The target is deoxyribose-phosphate aldolase.

Target sequence: MKYTLDDFARLIDHTNLHADATEADMKKLCDEAKKYHFKMVAINQVQSKFCSEQLKGTDIDTGAAIAFPLGQQTIESKVFDTRDAIKNGANEIDYVINITQLKAKDYDYIKQEMQEMVNACHENHVPCKVIFENCYLTKDEIKKLAEIAKEVKPDFIKTSTGFGSSGAKVEDVKLMKSIVGDEVKVKAAGGIRNSDDFLAMVRAGADRIGCSAGVKIYQALKCRMKDDHVDSIEIAR

Starting nanobody (numbered sequentially, not by an antibody scheme): QVQLVESGGALVQPGGSLRLSCAASGFTKSYDLIRWYRQAPGKEREWVAGMRGFNGKTSYEDSVKGRFTISRDDARNTVYLQMNSLKPEDTAVYYCNVEDRINYWGQGTQVTVSS

Predicted complex (target, then binder):
Amino acid sequence: MKYTLDDFARLIDHTNLHADATEADMKKLCDEAKKYHFKMVAINQVQSKFCSEQLKGTDIDTGAAIAFPLGQQTIESKVFDTRDAIKNGANEIDYVINITQLKAKDYDYIKQEMQEMVNACHENHVPCKVIFENCYLTKDEIKKLAEIAKEVKPDFIKTSTGFGSSGAKVEDVKLMKSIVGDEVKVKAAGGIRNSDDFLAMVRAGADRIGCSAGVKIYQALKCRMKDDHVDSIEIAR
Amino acid sequence: QVQLVESGGALVQPGGSLRLSCAASGFTKSYDLIRWYRQAPGKEREWVAGMRGFNGKTSYEDSVKGRFTISRDDARNTVYLQMNSLKPEDTAVYYCNVEDRINYWGQGTQVTVSS
Repeated sequence: MKYTLDDFARLIDHTNLHADATEADMKKLCDEAKKYHFKMVAINQVQSKFCSEQLKGTDIDTGAAIAFPLGQQTIESKVFDTRDAIKNGANEIDYVINITQLKAKDYDYIKQEMQEMVNACHENHVPCKVIFENCYLTKDEIKKLAEIAKEVKPDFIKTSTGFGSSGAKVEDVKLMKSIVGDEVKVKAAGGIRNSDDFLAMVRAGADRIGCSAGVKIYQALKCRMKDDHVDSIEIAR
Repeated sequence: QVQLVESGGALVQPGGSLRLSCAASGFTKSYDLIRWYRQAPGKEREWVAGMRGFNGKTSYEDSVKGRFTISRDDARNTVYLQMNSLKPEDTAVYYCNVEDRINYWGQGTQVTVSS
């Protein structure tokens, strides 16, 4: 696949999930997303209305973080928060699985939660992204979650919140993508801080990248392509 | 390989109608966005209309809202732009665009609105 600079920018979910993020921080985030043509802003649920209003008339989405970072809310609570965020203008949803129920091997619970979250999003015409939080998981648990996602068909499965002890790993993205194939997209997030990490995740099979370093990554890719006298980069996946 | 081919561009009088088609091939799954753009001579390419692949939700640039309609036929893998009440200002090359991880572009079809 040949990626232009804009194609790379449209893979970036420009993220600010700081607990103390202000309205001024949200305006800056939205202004940067418009300037660089990022795909989405990733924000705390309560900021959905402000950000969606800032992005009105653009092709840039407002992505609400649900059950962040621990995933330890009930199904009903997660569904309520999802509907509330969408009512307030969110048009993409990222939620964290119930990690405790996964550790209990209650796969029926995990599947039911995923199905109800997908239903809540799809009834409102928005994509749903399911966060595994890989830093707490074994490879067998990651495989099991990806198999459940292949049955339920959320729009994305996602590696990490960015709040865990580690973020996206190339081997985990490859594993997730190998299981879901073309039926479910993969988002890599957490610890992606430079253009080399970004390209490594895209090469591993990531279809979306969540990061706070989007501007730095964009500028580094721009400089690299200018220095190499190319308007696109070939990435085999 | 995804390929997009536009058709239906023509010379038409002001107030007339045209239907543009965009035949898509090489799609194996849903796309994220499908769009129409246009480019008038000496101007930058501008967005005209879009449709989300997931739910078919449409959006329009203000100057065409109410006159243009984007639609699709999934069985034929084809997207349409119905253009009504055409004005000389609508004269442009019209491009079909699909975003699915990267942007795919057609070669364009000429629409000329002139008396």

Every structure described here, and every verdict on whether a mutation strengthens binding, weakens it or leaves it alone, comes from computation rather than measurement.

## Round 1: Leu33 and Arg52

With Leu33→Asn + Arg52→Lys, the nanobody is expected to be a stronger binder than the starting design. In CDR1, Leu33 only grazes the target's Arg10 and Lys39, and Asn33 does the same while also brushing target Asp59. In CDR2, lysine keeps the salt bridge that Arg52 makes to target Asp61. Elsewhere, binder Arg101 comes to rest against target Lys185, and binder Phe54 loses its packing with target His122 and His125.

A polar amide may suit the charged surroundings of position 33 better than leucine does, but the effects of the two mutations cannot be separated. Both are carried forward into the parent, the best design so far, from which the next variant is made.

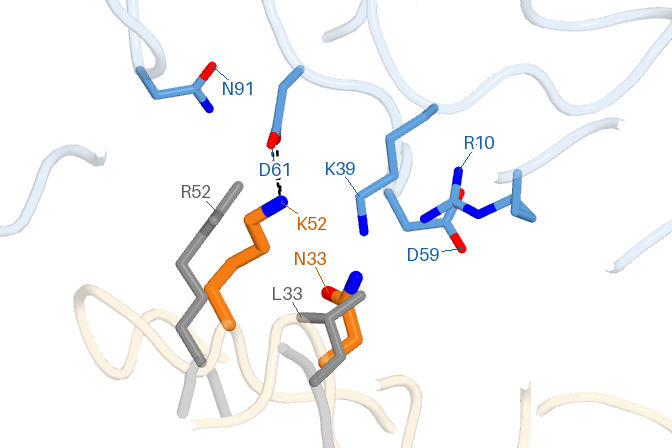
Leu33→Asn + Arg52→Lys, with old side chains in gray, new ones in orange, and target Arg10, Lys39, Asp59 and Asp61 in blue. Each close-up shows one of several predicted models, with close polar atoms joined by dashes; the description keeps to bonds found in a majority of the models.

## Round 2: Asn55

Asn55→Ser is expected to give a stronger binder, and the variant becomes the parent. Asparagine at this CDR2 position lies against His125 in a target loop, whereas the shorter serine hardly reaches it. The neighbouring binder residue, Phe54, gains contact with target Asp155, while binder Arg101 parts from target Lys185. A smaller side chain may let CDR2 settle more comfortably, although the contacts alone do not explain the gain.

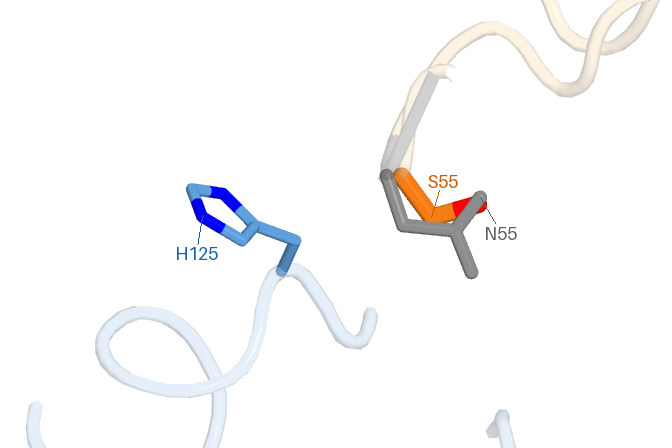
Asn55→Ser beside target His125.

## Round 3: Asp32 and Ser55

The variant Asp32→Tyr + Ser55→Gly is expected to be a weaker binder, so the parent stands. Asp32 in CDR1 lies along target Lys39 and forms a salt bridge with it, but tyrosine finds no lasting partner. Gly55, like serine, only skims target His125.

New contacts appear nearby: binder Thr28 hydrogen-bonds to the backbone of target Asp182, and binder Tyr31 meets target Pro127 and makes a backbone hydrogen bond with target Lys185. These apparently do not compensate. The lost charge pair is a plausible cause, though added loop flexibility from glycine could contribute.

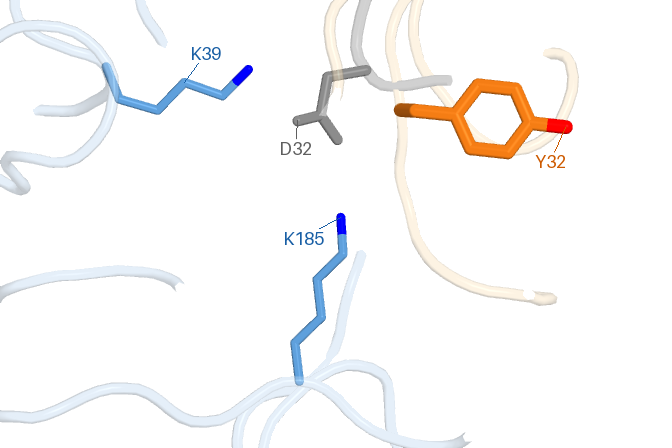
Asp32→Tyr with target Lys39 and Lys185.

## Round 4: Glu99 and Arg101

Glu99→Thr + Arg101→Met is expected to produce a much weaker binder and is not kept. In the parent's CDR3, Glu99 forms salt bridges with target Arg10 and Lys39, and binder Arg101 pairs with target Asp207. The variant cannot be placed reliably on the target, so its contacts are unknown. Neither replacement carries a charge, which suggests that lost ion pairs are responsible, without showing which mutation costs more.

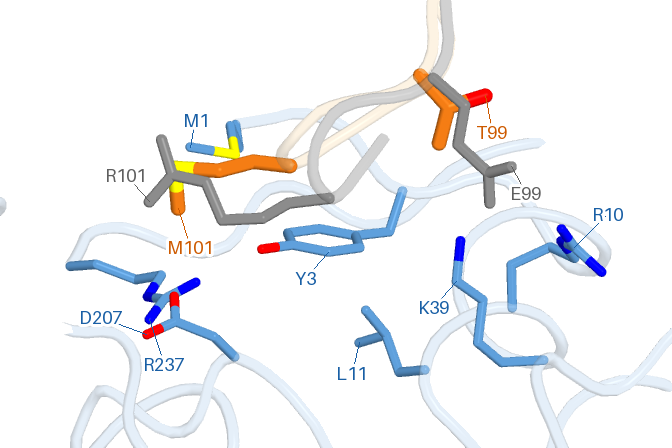
Glu99→Thr + Arg101→Met, laid onto the parent's pose, with target Arg10, Lys39, Asp207 and Arg237.

## Round 5: Phe54 and Glu99

From Phe54→Gln + Glu99→Trp, a far weaker binder is expected, and the parent is retained. The parent's Phe54 rests on target His125, Pro127 and Asp155, while its Glu99 engages target Arg10 and Lys39. No dependable binding arrangement emerges for the variant. Glutamine gives up an aromatic surface, and tryptophan puts a bulky neutral ring where a carboxylate meets positive charges. Either could do harm, although the loss of Glu99 is the feature shared with round 4.

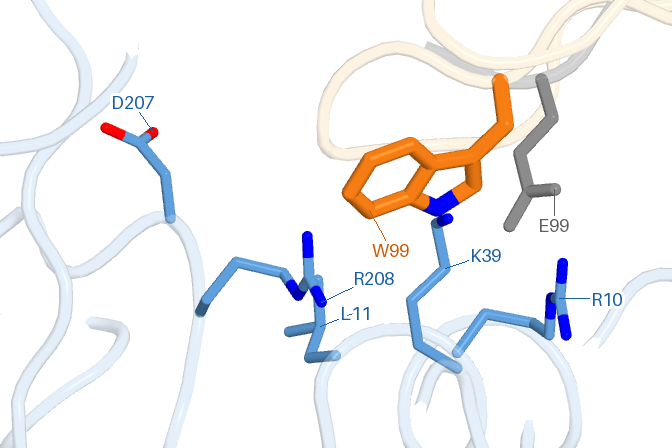
Glu99→Trp with target Arg10, Leu11 and Lys39.

## Round 6: Phe54 and Ser55

After Phe54→Tyr + Ser55→Asp, the nanobody is expected to bind about as well as the parent, which stays in place. Tyr54 keeps the contact with target Pro127 but not those that phenylalanine makes with target His125 and Asp155. Asp55 remains at the fringe of target His125, as serine does. This part of CDR2 seems to tolerate added polarity, unless the two mutations have opposing effects that cancel.

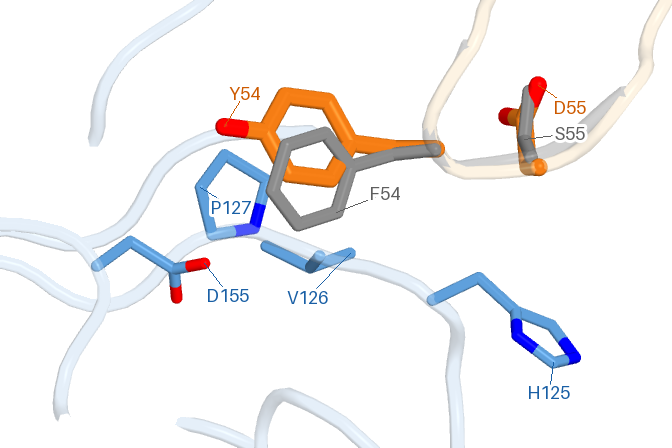
Phe54→Tyr + Ser55→Asp near target His125, Val126, Pro127 and Asp155.

## Round 7: Arg101

Arg101→Phe is expected to make the nanobody a weaker binder and is set aside. Arginine forms a salt bridge with target Asp207, despite lying near the positive charge of target Arg237. Phenylalanine avoids that repulsion and fits against target Met1, Lys185 and Asp207, but cannot pair with the carboxylate. The salt bridge therefore appears to be worth more here than broader contact from a nonpolar ring.

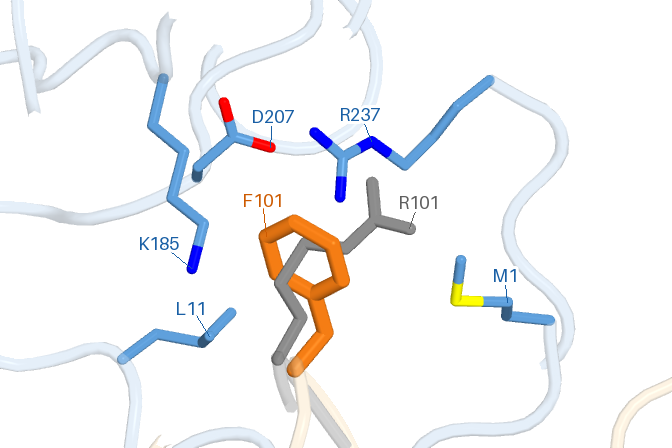
Arg101→Phe among target Met1, Lys185, Asp207 and Arg237.

## Round 8: Asn103

A nanobody carrying Asn103→Arg is expected to be a weaker binder, leaving the parent unchanged. Asn103 in CDR3 holds Asp7, on a target helix, through both side-chain and backbone hydrogen bonds. Arginine preserves the backbone bond but trades the other for a salt bridge with target Asp6. A short, well-placed amide probably serves better than a long, flexible side chain that must be immobilized to make its ion pair.

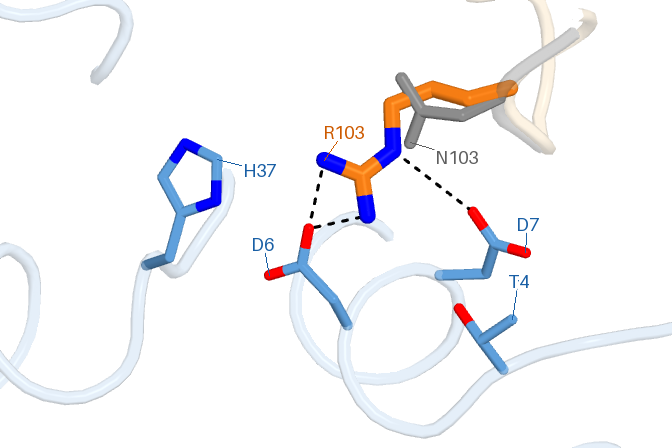
Asn103→Arg beside target Asp6 and Asp7.

## Round 9: Lys29 and Lys52

Together, Lys29→Ser + Lys52→Arg are expected to yield a stronger binder, and both pass into the new parent. Neither lysine nor serine at CDR1 position 29 has a persistent target contact. The restored Arg52 keeps the salt bridge to target Asp61 and also leans on target Asp59, while binder Ile102 loses contact with target Met1.

The broad guanidinium group may fit this acidic patch better than lysine's amine. However, the opposite exchange is part of the gain in round 1, and an indirect effect of Ser29 cannot be excluded, so arginine cannot take the credit alone.

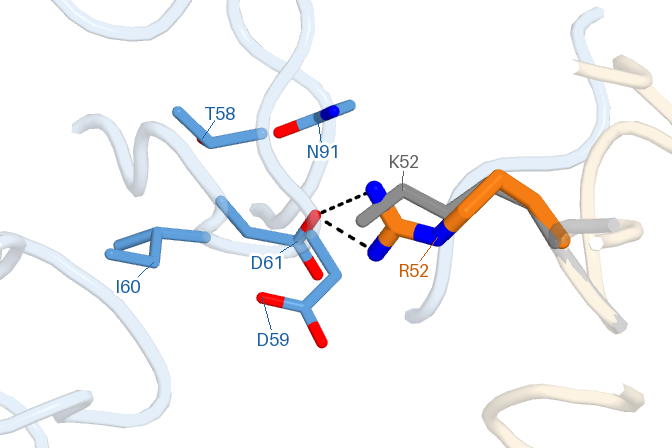
Lys52→Arg with target Asp59, Ile60 and Asp61.

## Round 10: Phe54

With Phe54→Met, the design is expected to be neither a stronger nor a weaker binder, and phenylalanine is retained. In this parent the ring touches target Pro127 and Asp155, whereas methionine lies along target His125, Val126 and Pro127. A flexible hydrophobic chain can apparently stand in for the ring, with the proline as their common partner.

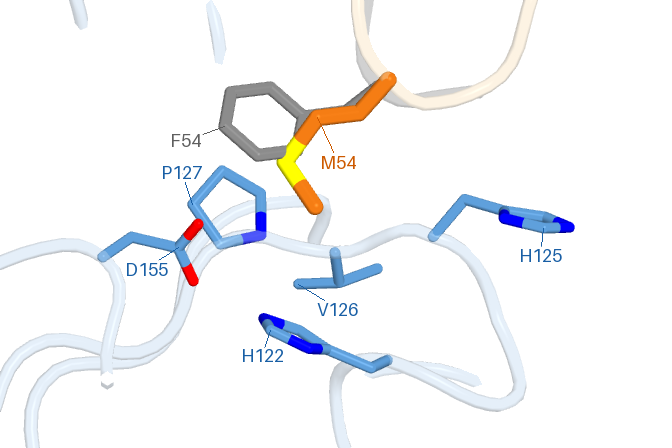
Phe54→Met near target His125, Val126, Pro127 and Asp155.

## Round 11: Glu99

The single mutation Glu99→Gln is expected to leave a much weaker binder and is discarded. Glutamate bridges to target Arg10 and Lys39, whereas the glutamine variant has no trustworthy position on the target. Glutamine is nearly the same size and can still form hydrogen bonds, so the comparison points to the negative charge as the essential feature. Its attraction to the basic pair seems to outweigh any repulsion from nearby target Asp59.

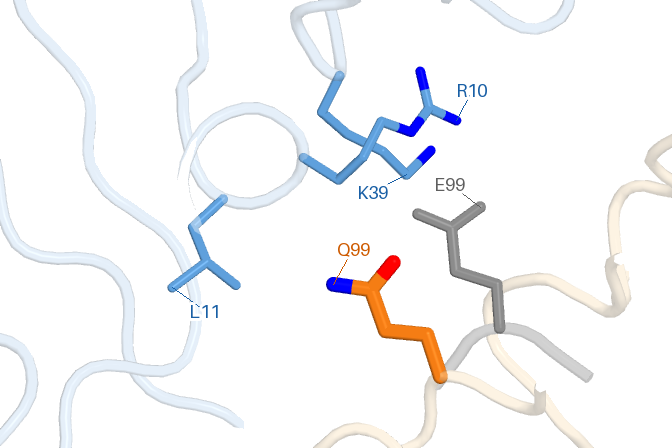
Glu99→Gln with target Arg10, Leu11 and Lys39.

## Round 12: Asp100 and Arg101

For Asp100→Ser + Arg101→Leu, the expectation is a far weaker binder, and neither mutation is adopted. Asp100 in CDR3 pairs with Lys185 on a target strand, while serine holds no stable contact. Leu101 touches target Met1 and Asp207 but lacks arginine's salt bridge to the latter. Binder Ile102 regains target Met1, yet binder Asp32 loses its hold on target Lys39. Removing these adjacent charges may thus loosen the interface beyond CDR3.

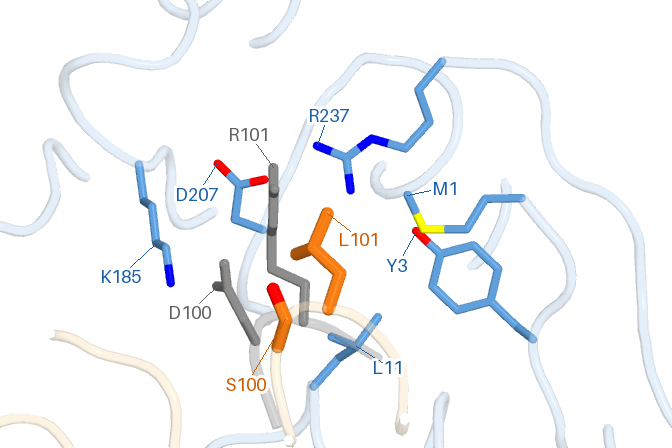
Asp100→Ser + Arg101→Leu with target Met1, Lys185, Asp207 and Arg237.

## Round 13: Arg52 and Arg101

Arg52→Lys + Arg101→Leu is expected to result in a weaker binder, so the parent remains. Lys52 still pairs with target Asp61 but no longer lies against target Asp59. Leu101 stays in contact with target Lys185 and Asp207 without the salt bridge, and binder Ile102 again picks up target Met1.

The decline is consistent with round 7. It is also milder than in round 12, which shares Leu101, suggesting that Asp100 makes its own contribution, although that residue is not mutated alone.

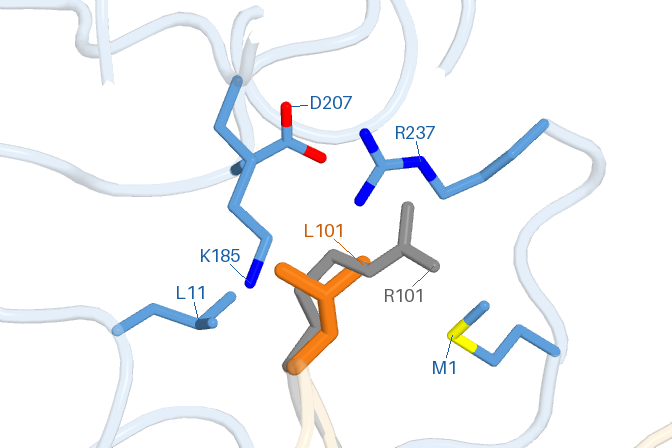
Arg101→Leu among target Met1, Lys185, Asp207 and Arg237.

## Round 14: Glu99

The Glu99→Tyr variant is expected to be a much weaker binder and is not carried forward. Its placement is too uncertain to assign contacts. Tyrosine offers a hydroxyl and a ring that could in principle stack against a cation, but these apparently cannot replace glutamate's salt bridges to target Arg10 and Lys39. As with threonine, tryptophan and glutamine, the missing charge is the simplest explanation.

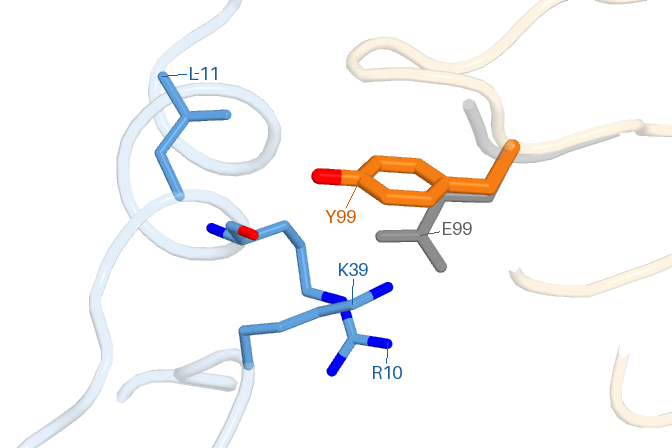
Glu99→Tyr, laid onto the parent's pose, with target Arg10, Leu11 and Lys39.

## What the target favors

The best design is the parent from round 9. It differs from the start by Lys29→Ser + Leu33→Asn + Asn55→Ser, has a confidently modelled interface, and is expected to be a much stronger binder than the starting nanobody.

Final sequence: QVQLVESGGALVQPGGSLRLSCAASGFTSSYDNIRWYRQAPGKEREWVAGMRGFSGKTSYEDSVKGRFTISRDDARNTVYLQMNSLKPEDTAVYYCNVEDRINYWGQGTQVTVSS

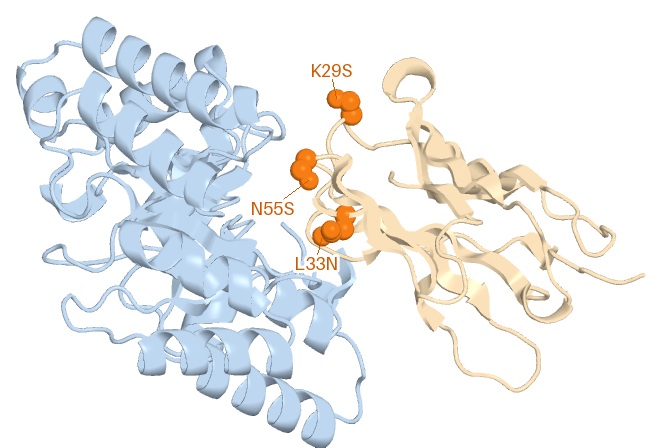
The whole final complex, with the target in pale blue, the binder in pale orange and the side chains that differ from the start as orange spheres.

The predictions favor a binder that matches the target's charges. The clearest requirement is a negative side chain at binder position 99, where glutamate faces target Arg10 and Lys39. Binder Asp32 and Asp100 appear to support it by pairing with target Lys39 and Lys185, respectively. The target's acidic residues call for positive partners: Arg101 for target Asp207, arginine or lysine at position 52 for target Asp61, and the untested Arg35 for target Asp59.

Around these ion pairs, the predictions favor Asn103 for hydrogen bonding to target Asp7, and accept phenylalanine, methionine or probably tyrosine at position 54 against target Pro127. The lasting mutations all place small polar side chains where contact is light or absent, though only Ser55 is shown to help on its own. The changes to avoid are neutralizing Glu99, exchanging the other salt bridges for uncharged contact, and replacing Asn103 with arginine for the sake of a new ion pair.